# An antibody Fv against a bacterial rhodanese domain

A glutamine sits where a helix gives way to a loop in this bacterial rhodanese domain-containing protein, flanked by small hydrophobic residues. The starting antibody Fv lay across this stretch. All structures and binding outcomes here were computed, not measured.

Target: MHKTISTEELKKKLDARGADFILVDVLSKEKYAARHVPGAKNIPETPDYAKTFEAALQVPKETEIAVYCSSSTCHASVRAADTLEKAGYTNVLHYKDGIAGWEQAGLAFTPAE

Starting Fv: VH: QVQLVQSGAEVKKPGSSVKVSCKASGYTFTGYPIHWVRQAPGQGLEWIGYIFLVLDEIEYNQKFKDKATITADESTNTAYMELSSLRSEDTAVYYCARNGYGLAYWGQGTLVTVSS VL: DIQMTQSPSTLSASVGDRVTITCSASSSVRFLHWYQQKPGKAPKLLIYTRNRLASGVPARFSGSGSGTEFTLTISSLQPDDFATYYCHQYFYLPYTFGQGTKVEVK

The two are predicted to dock like this:
Amino acid sequence: MHKTISTEELKKKLDARGADFILVDVLSKEKYAARHVPGAKNIPETPDYAKTFEAALQVPKETEIAVYCSSSTCHASVRAADTLEKAGYTNVLHYKDGIAGWEQAGLAFTPAE
Amino acid sequence: QVQLVQSGAEVKKPGSSVKVSCKASGYTFTGYPIHWVRQAPGQGLEWIGYIFLVLDEIEYNQKFKDKATITADESTNTAYMELSSLRSEDTAVYYCARNGYGLAYWGQGTLVTVSS
Amino acid sequence: DIQMTQSPSTLSASVGDRVTITCSASSSVRFLHWYQQKPGKAPKLLIYTRNRLASGVPARFSGSGSGTEFTLTISSLQPDDFATYYCHQYFYLPYTFGQGTKVEVK
């Protein structure tokens, strides 16, 4: 069972400079390049996501990590969160509202429009 | 267990090219990025770029985008970096490295000397 | 690009001294690593994720800091510790190194 994080909570964590909080966008490289939540790292979903995640982002398993995709109906971020938890990551959060939630809150993306 | 073994030193003339190899062993080659880092004589370290085959990713430091070409051969577990249009300021030791926590595994380095 | 600036560039010290090296980033970085390099050798990972010791690294090494300011400390310098030290941000492209700090015998 995944803990979720709201748009408001996510913004608060991103504004906290120096924190060991990592935000991961699981969408394709093309979608990430077009726009993403500021400060997010792109690690696209792959068949063996836990291995790819570890190889891309070598951080301690207790690191606080939030994952997101395009909206609450996008299943890639749920699969990513489940996979990471099963691989021993102990502090995984699901930002289920994703890109759509960030946009609905009127918050800026990278790159800026 | 993880080993990166690089090709030998090269002496090249200005205007030519060089291809440095980095043979990997002790892990699943396609599953981790291979980075390239240079160090000019008496200077610090500069990150050039990486190749990460499972994500079909090649990324470059913009400084080296028109100088370096990074490739890999999965059948031989070997990464390559080709430097083109060599100039004297390209004289450096070139390292390959695989990530772990940080860049945890390094090749022995390849000295490329560019002189007329 | 995030610039990483180390201080000092060169440091003269004696065995037994407490040595402190700083690394400043031009903007906030998530994770910072430290490397040790001896002449003619490849760099060696020393500290990862600001303050975690790499395998086989002696306890006299420690790291601290966050945001834009980071510190590597050697609590009691040993003969094996005379080397050049680099900080490195490995999160935002391009991955940038500090210019290095040479620790040499006084």

H: and L: mark the heavy and light chains, each numbered sequentially, and unprefixed residues are the target's. Each step modified the current lead, initially the starting Fv.

## Step 1: H:tyrosine 32 to aspartate, L:serine 28 to leucine, L:tyrosine 95 to glycine

H:Tyr32 rested on Ala55, while L:Ser28 grazed Arg17 and Gly18, and L:Tyr95 grazed Lys41. In terms of predicted binding, these substitutions made the Fv inferior to the current lead. No reliable pose emerged. Aspartate may have covered alanine's methyl group poorly.

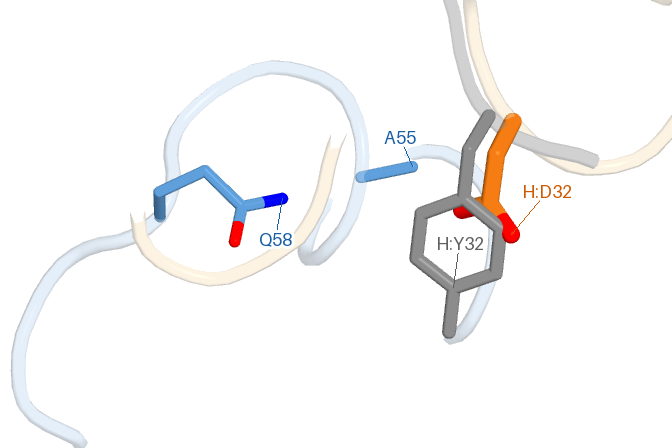
H:tyrosine 32 to aspartate near Ala55 and Gln58, with the old side chain gray, the new orange and target residues blue. In every panel, a dashed line is a polar contact in that particular model; the text follows the consensus of the predictions, so the two can differ.

## Step 2: H:phenylalanine 52 to tyrosine, L:phenylalanine 91 to leucine

H:Phe52 covered Ala55 and Ala56. L:Phe91 lay against Ile22, Lys41 and Leu57, its backbone hydrogen-bonded to Lys41. With this pair, predicted affinity fell steeply. The pose was uncertain, but a buried hydroxyl or a lost ring could have disturbed these nonpolar patches.

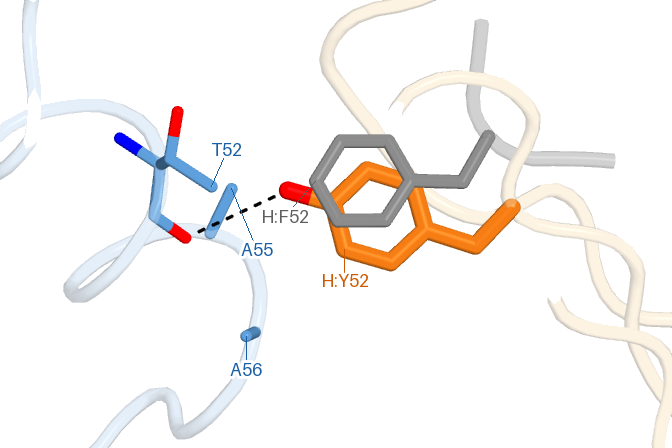
H:phenylalanine 52 to tyrosine near Thr52, Ala55 and Ala56.

## Step 3: H:glycine 100 to serine, L:phenylalanine 31 to tyrosine, L:tyrosine 95 to phenylalanine

H:Gly100 brushed Gln58, L:Phe31 leaned on Ile22 and Val59, and L:Tyr95 skimmed Lys41. Modeled together, the substitutions appeared to impair binding severely. Without a dependable pose, none could be singled out.

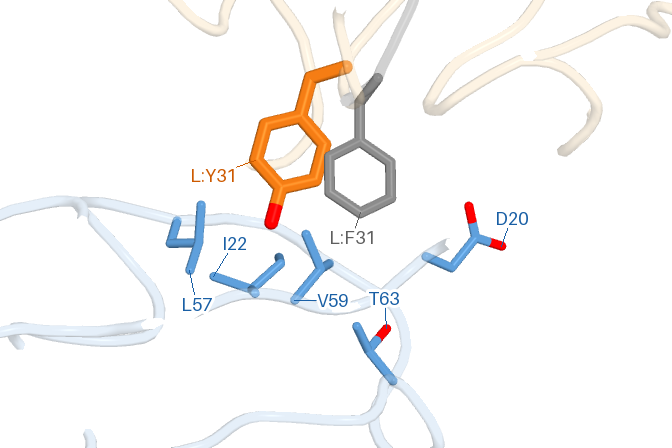
L:phenylalanine 31 to tyrosine, overlaid on the earlier pose near Asp20, Ile22 and Val59.

## Step 4: H:leucine 55 to arginine, H:glycine 100 to alanine, L:serine 28 to glycine

H:Leu55 nestled against Pro44 and Thr52, whereas both other residues were marginal contacts. This set presumably left the binder far inferior to the current lead. Its placement was unresolved. Charge may have suited the leucine's patch badly, or H:100 may have lacked room for a side chain.

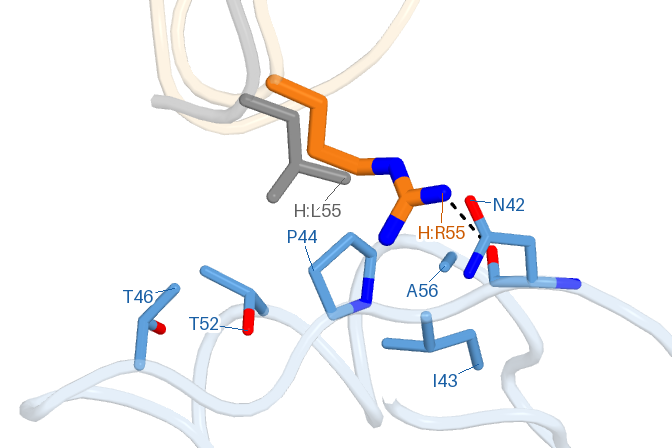
H:leucine 55 to arginine near Pro44, Thr46 and Thr52.

## Step 5: H:tyrosine 101 to glutamine, L:phenylalanine 31 to isoleucine

H:Tyr101 stretched along Gln58, Val59 and Pro60, and L:Phe31 met Ile22 and Val59. Carrying both substitutions, the binder was expected to lose much of its affinity. No convincing complex formed, perhaps because both rings flanking Val59 were gone.

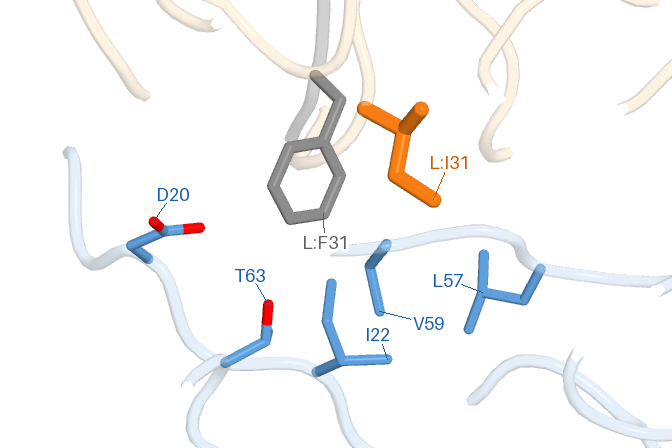
L:phenylalanine 31 to isoleucine near Ile22, Leu57 and Val59.

## Step 6: L:arginine 30 to tyrosine

L:Arg30 lightly touched Leu14, Ala19, Asp20 and Phe21. Modeled alone, tyrosine appeared to weaken binding greatly and gave no trustworthy pose. Such faint contacts hardly explained this, though a flexible cation plausibly suited the carbonyls and acid of this loop.

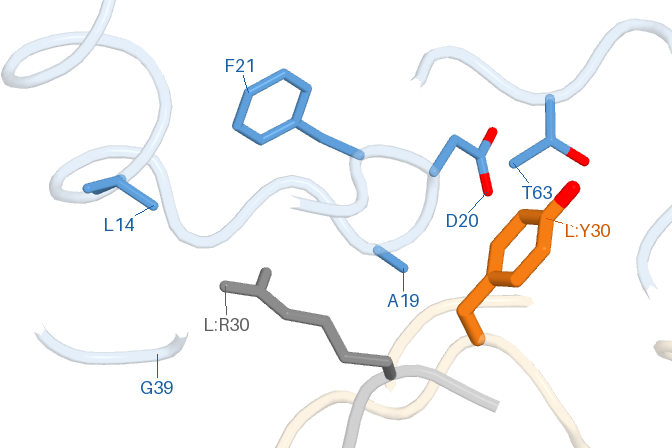
L:arginine 30 to tyrosine near Ala19, Asp20 and Phe21.

## Step 7: H:tyrosine 32 to leucine

H:Tyr32 sat on Ala55 in the helix. For predicted binding, leucine put the Fv far below the current lead, with no settled pose. Since aspartate had also accompanied a loss, the position probably needed the flat ring, and hydrophobicity alone seemed insufficient.

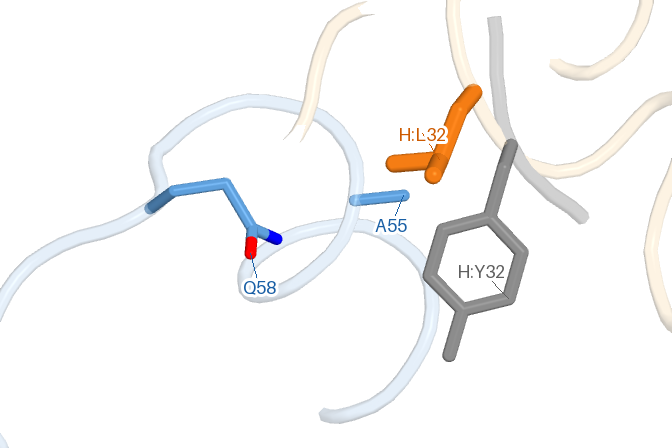
H:tyrosine 32 to leucine near Ala55 and Gln58.

## Step 8: H:glycine 31 to aspartate, H:asparagine 99 to threonine, L:phenylalanine 31 to tyrosine

H:Gly31 grazed Ala55, H:Asn99 hydrogen-bonded to that residue's backbone, and L:Phe31 contacted Ile22 and Val59. With these substitutions, predicted affinity rose, and the variant became the current lead.

H:Asp31 formed a salt bridge with Lys51, H:Thr99 settled against Gln58, and the H:Gly102 backbone gained a hydrogen bond to Gln58. L:Tyr31 kept the old ring's contacts. The new charge pair was a plausible contributor, though not isolated. The tyrosine's presence here suggested that it had not caused step 3's loss by itself.

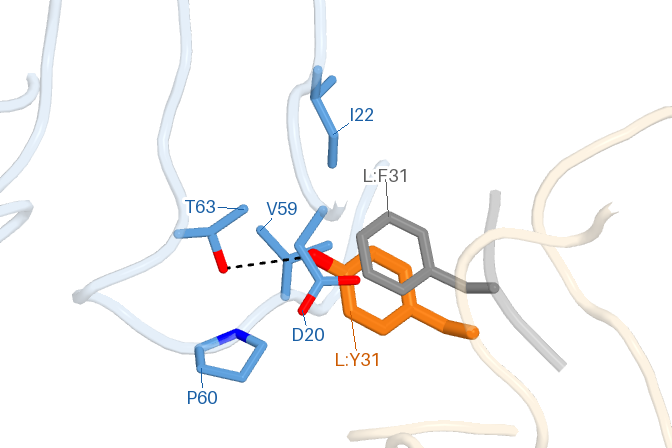
L:phenylalanine 31 to tyrosine near Asp20, Ile22 and Val59.

## Step 9: L:arginine 30 to lysine, L:leucine 32 to valine

L:Arg30 now hydrogen-bonded to the backbones of Ala19 and Phe21, while L:Leu32 had no stable contact. The modeled pair appeared to enhance binding and was carried forward. L:Lys30 kept the positive charge and the Phe21 bond, and L:Val32 stayed off the target. The contacts did not explain the gain.

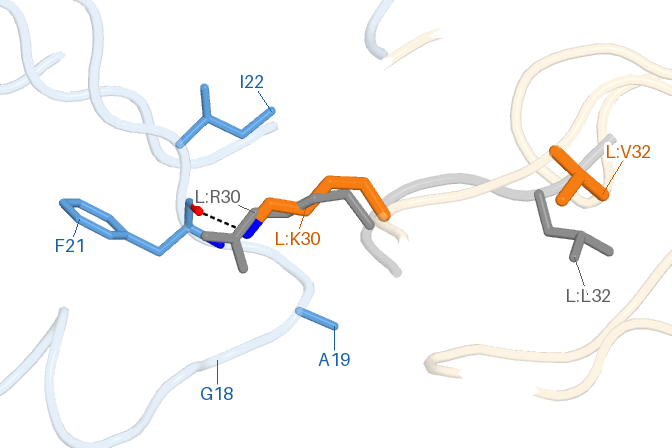
L:arginine 30 to lysine and L:leucine 32 to valine near Ala19 and Phe21.

## Step 10: H:aspartate 31 to tryptophan, H:tyrosine 101 to phenylalanine, L:histidine 33 to tyrosine

H:Asp31 paired with Lys51, H:Tyr101 rested on Gln58, and L:His33 had no lasting contact. These substitutions presumably made the binder much poorer than the current lead. H:Trp31 lay on Asp48 and Lys51, H:Phe101 met Gln58 and Val59, and L:Tyr33 brushed Gln58. The added bulk may not have repaid the lost salt bridge.

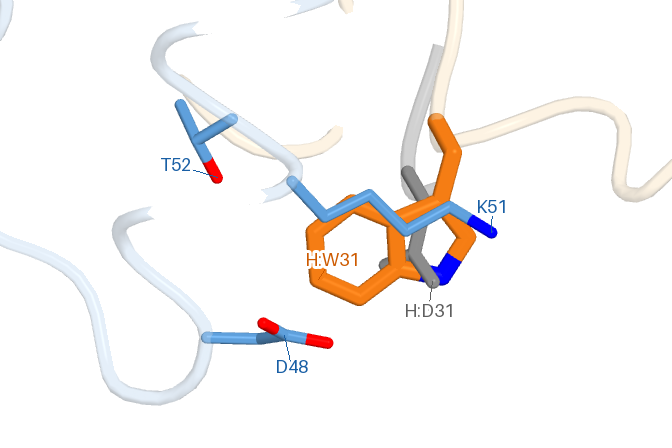
H:aspartate 31 to tryptophan near Asp48, Lys51 and Thr52.

## Step 11: H:threonine 99 to alanine, H:tyrosine 101 to isoleucine, L:threonine 49 to lysine

Both heavy-chain residues pressed on Gln58, and L:Thr49 on Pro60. With all three replaced, expected affinity dropped sharply. No credible pose remained, possibly because the substitutions thinned the packing around Gln58 and put charge beside the proline.

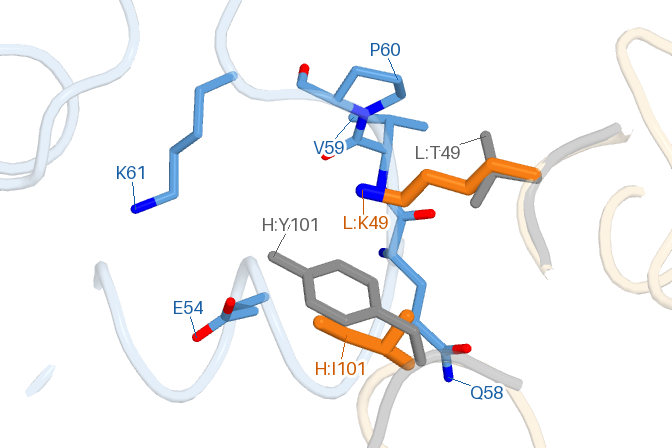
L:threonine 49 to lysine and H:tyrosine 101 to isoleucine, overlaid on the earlier pose near Gln58, Val59 and Pro60.

## Step 12: H:phenylalanine 52 to leucine, L:lysine 30 to tyrosine, L:tyrosine 31 to phenylalanine

H:Phe52 covered Ala55 and Ala56. L:Lys30 bonded to the Phe21 backbone, and L:Tyr31 to the Leu57 backbone while touching Val59. In the model, this combination appeared to impair binding badly.

H:Leu52 reached only Ala55, which H:Tyr32 no longer covered. L:Tyr30 lay against Phe21 and Ile22, and L:Phe31 kept Val59, but both hydrogen bonds vanished. As step 6 suggested, a ring probably suited L:30 poorly.

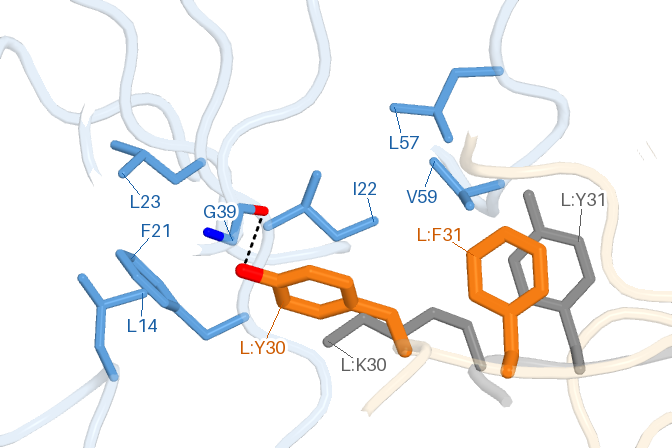
L:lysine 30 to tyrosine and L:tyrosine 31 to phenylalanine near Phe21, Ile22 and Val59.

## Step 13: H:aspartate 31 to glycine, H:glycine 102 to serine

H:Asp31 held Lys51, and the H:Gly102 backbone bonded to Gln58. In predicted binding, this variant was inferior to the current lead. H:Ser102 preserved its bond, but H:Gly31 merely grazed Ala55, and L:Phe91 and L:Tyr95 lost their hydrogen bonds to Lys41. Removing the salt bridge likely contributed.

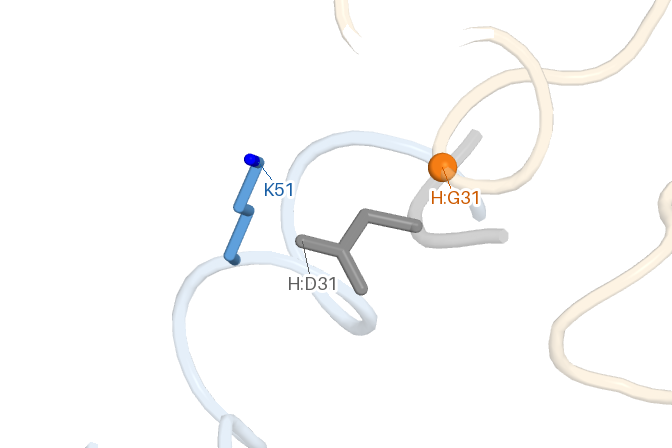
H:aspartate 31 to glycine near Lys51.

## Step 14: L:tyrosine 95 to glutamine

L:Tyr95 hydrogen-bonded to Lys41. With glutamine there, predicted affinity increased, and this design became the current lead. L:Gln95 made no persistent contact. However, H:Tyr101 gained a bond to the Val59 backbone, and L:Tyr31 bonded to Asp20 and reached Pro60. The benefit seemed indirect, perhaps from the Fv settling differently.

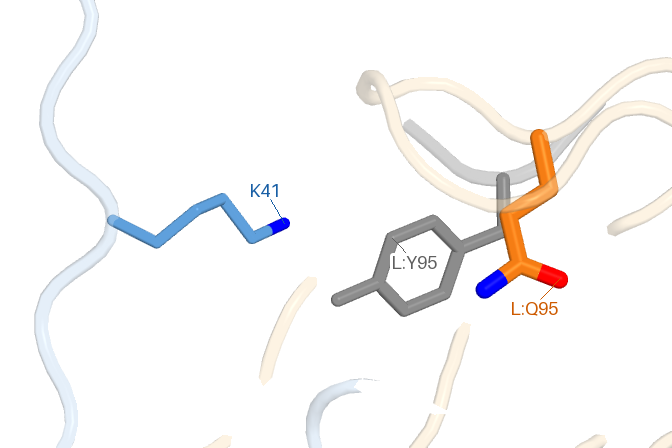
L:tyrosine 95 to glutamine near Lys41.

## Step 15: H:leucine 55 to glutamate, L:tyrosine 31 to valine, L:threonine 49 to leucine

H:Leu55 contacted Pro44 and Thr52, L:Tyr31 engaged Asp20, Val59 and Pro60, and L:Thr49 touched Pro60. The modeled substitutions appeared to damage binding heavily.

H:Glu55 only skimmed its surroundings, L:Val31 retained just Pro60, and H:Tyr101 let go of Val59. New contacts, including L:Leu49 with Val59 and H:Phe52 with Thr52, evidently did not compensate. As in steps 4 and 5, charge at H:55 and a missing ring at L:31 were plausible liabilities.

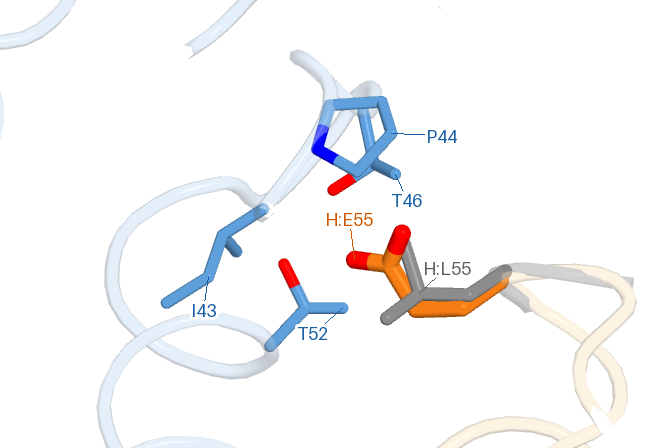
H:leucine 55 to glutamate near Pro44, Thr46 and Thr52.

## Step 16: H:aspartate 31 to asparagine, L:arginine 52 to proline, L:phenylalanine 91 to valine

H:Asp31 paired with Lys51. L:Arg52 paired with Glu62 and lay on Pro60, while L:Phe91 sat among Ile22, Lys41 and Leu57. This trio presumably left the binder far weaker than the current lead.

H:Asn31 and L:Val91 made only glancing contacts, and L:Pro52 no steady ones. L:Lys30 traded its backbone bonds for a salt bridge with Asp20. Losing the original charge pairs and the ring probably outweighed that addition.

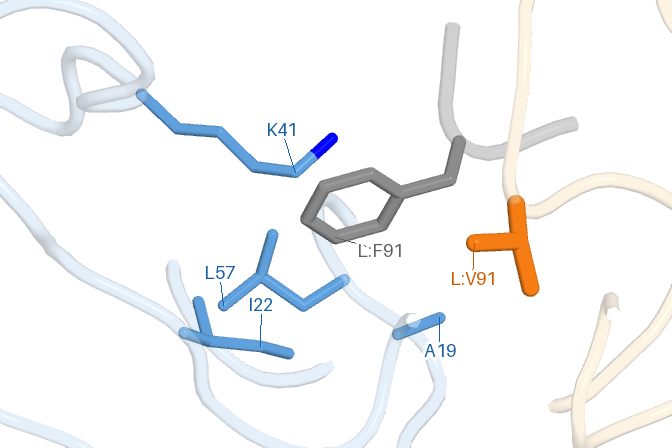
L:phenylalanine 91 to valine near Ile22, Lys41 and Leu57.

## Step 17: H:threonine 30 to serine, H:alanine 104 to leucine, L:alanine 54 to glutamate

None of these residues steadily touched the target. With the substitutions in place, expected affinity rose, and all were kept. The new residues also stayed clear, and L:Arg52 lost its packing against Pro60, so the contacts offered no explanation.

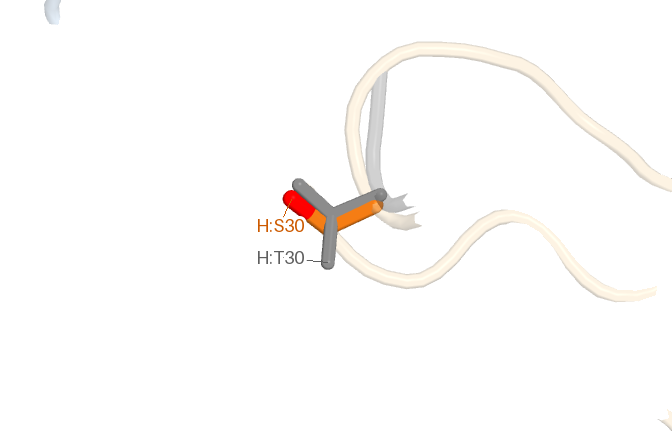
H:threonine 30 to serine, with no target residue close enough to draw.

## The resulting Fv

The step 17 design was the best overall, combining the substitutions of steps 8, 9, 14 and 17. It was predicted to bind far better than the starting Fv, with a confidently modeled interface.

Sequence: VH: QVQLVQSGAEVKKPGSSVKVSCKASGYTFSDYPIHWVRQAPGQGLEWIGYIFLVLDEIEYNQKFKDKATITADESTNTAYMELSSLRSEDTAVYYCARTGYGLLYWGQGTLVTVSS VL: DIQMTQSPSTLSASVGDRVTITCSASSSVKYVHWYQQKPGKAPKLLIYTRNRLESGVPARFSGSGSGTEFTLTISSLQPDDFATYYCHQYFYLPQTFGQGTKVEVK

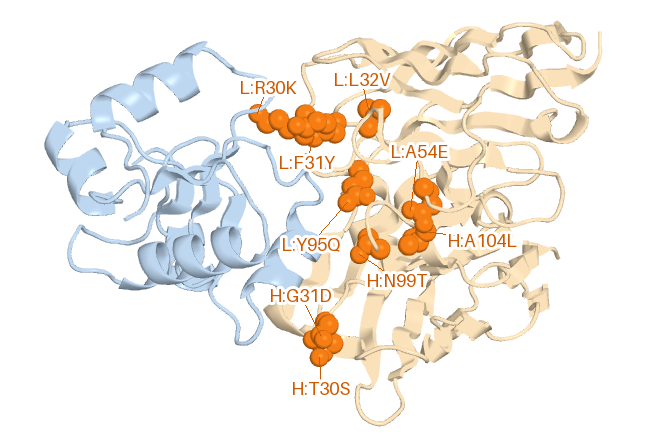
The whole complex, with the target pale blue, the Fv pale orange and side chains differing from the start as orange spheres.

## What the target wants

The predictions favored aromatic rings over the target's nonpolar patches: H:Tyr32 and H:Phe52 on the helix at Ala55, H:Tyr101 and L:Tyr31 around Val59, and L:Phe91 against Ile22 and Leu57. Gln58 took hydrogen bonds from L:His33, L:Tyr90 and the H:Gly102 backbone, while uncharged H:Leu55 and L:Thr49 covered Pro44 and Pro60.

Around that core, they favored an acid at H:31 for Lys51, arginine at L:52 for Glu62, and a flexible cation at L:30 for the Phe21 backbone. Glutamine was preferred to tyrosine at L:95.

They disfavored aliphatic replacements for the core rings, tyrosine at L:30, charge at H:55, side chains at H:100 and loss of the salt bridges. Of these, only tyrosine at L:30 and leucine at H:32 were tested alone, so the rest remained inferences from combined substitutions.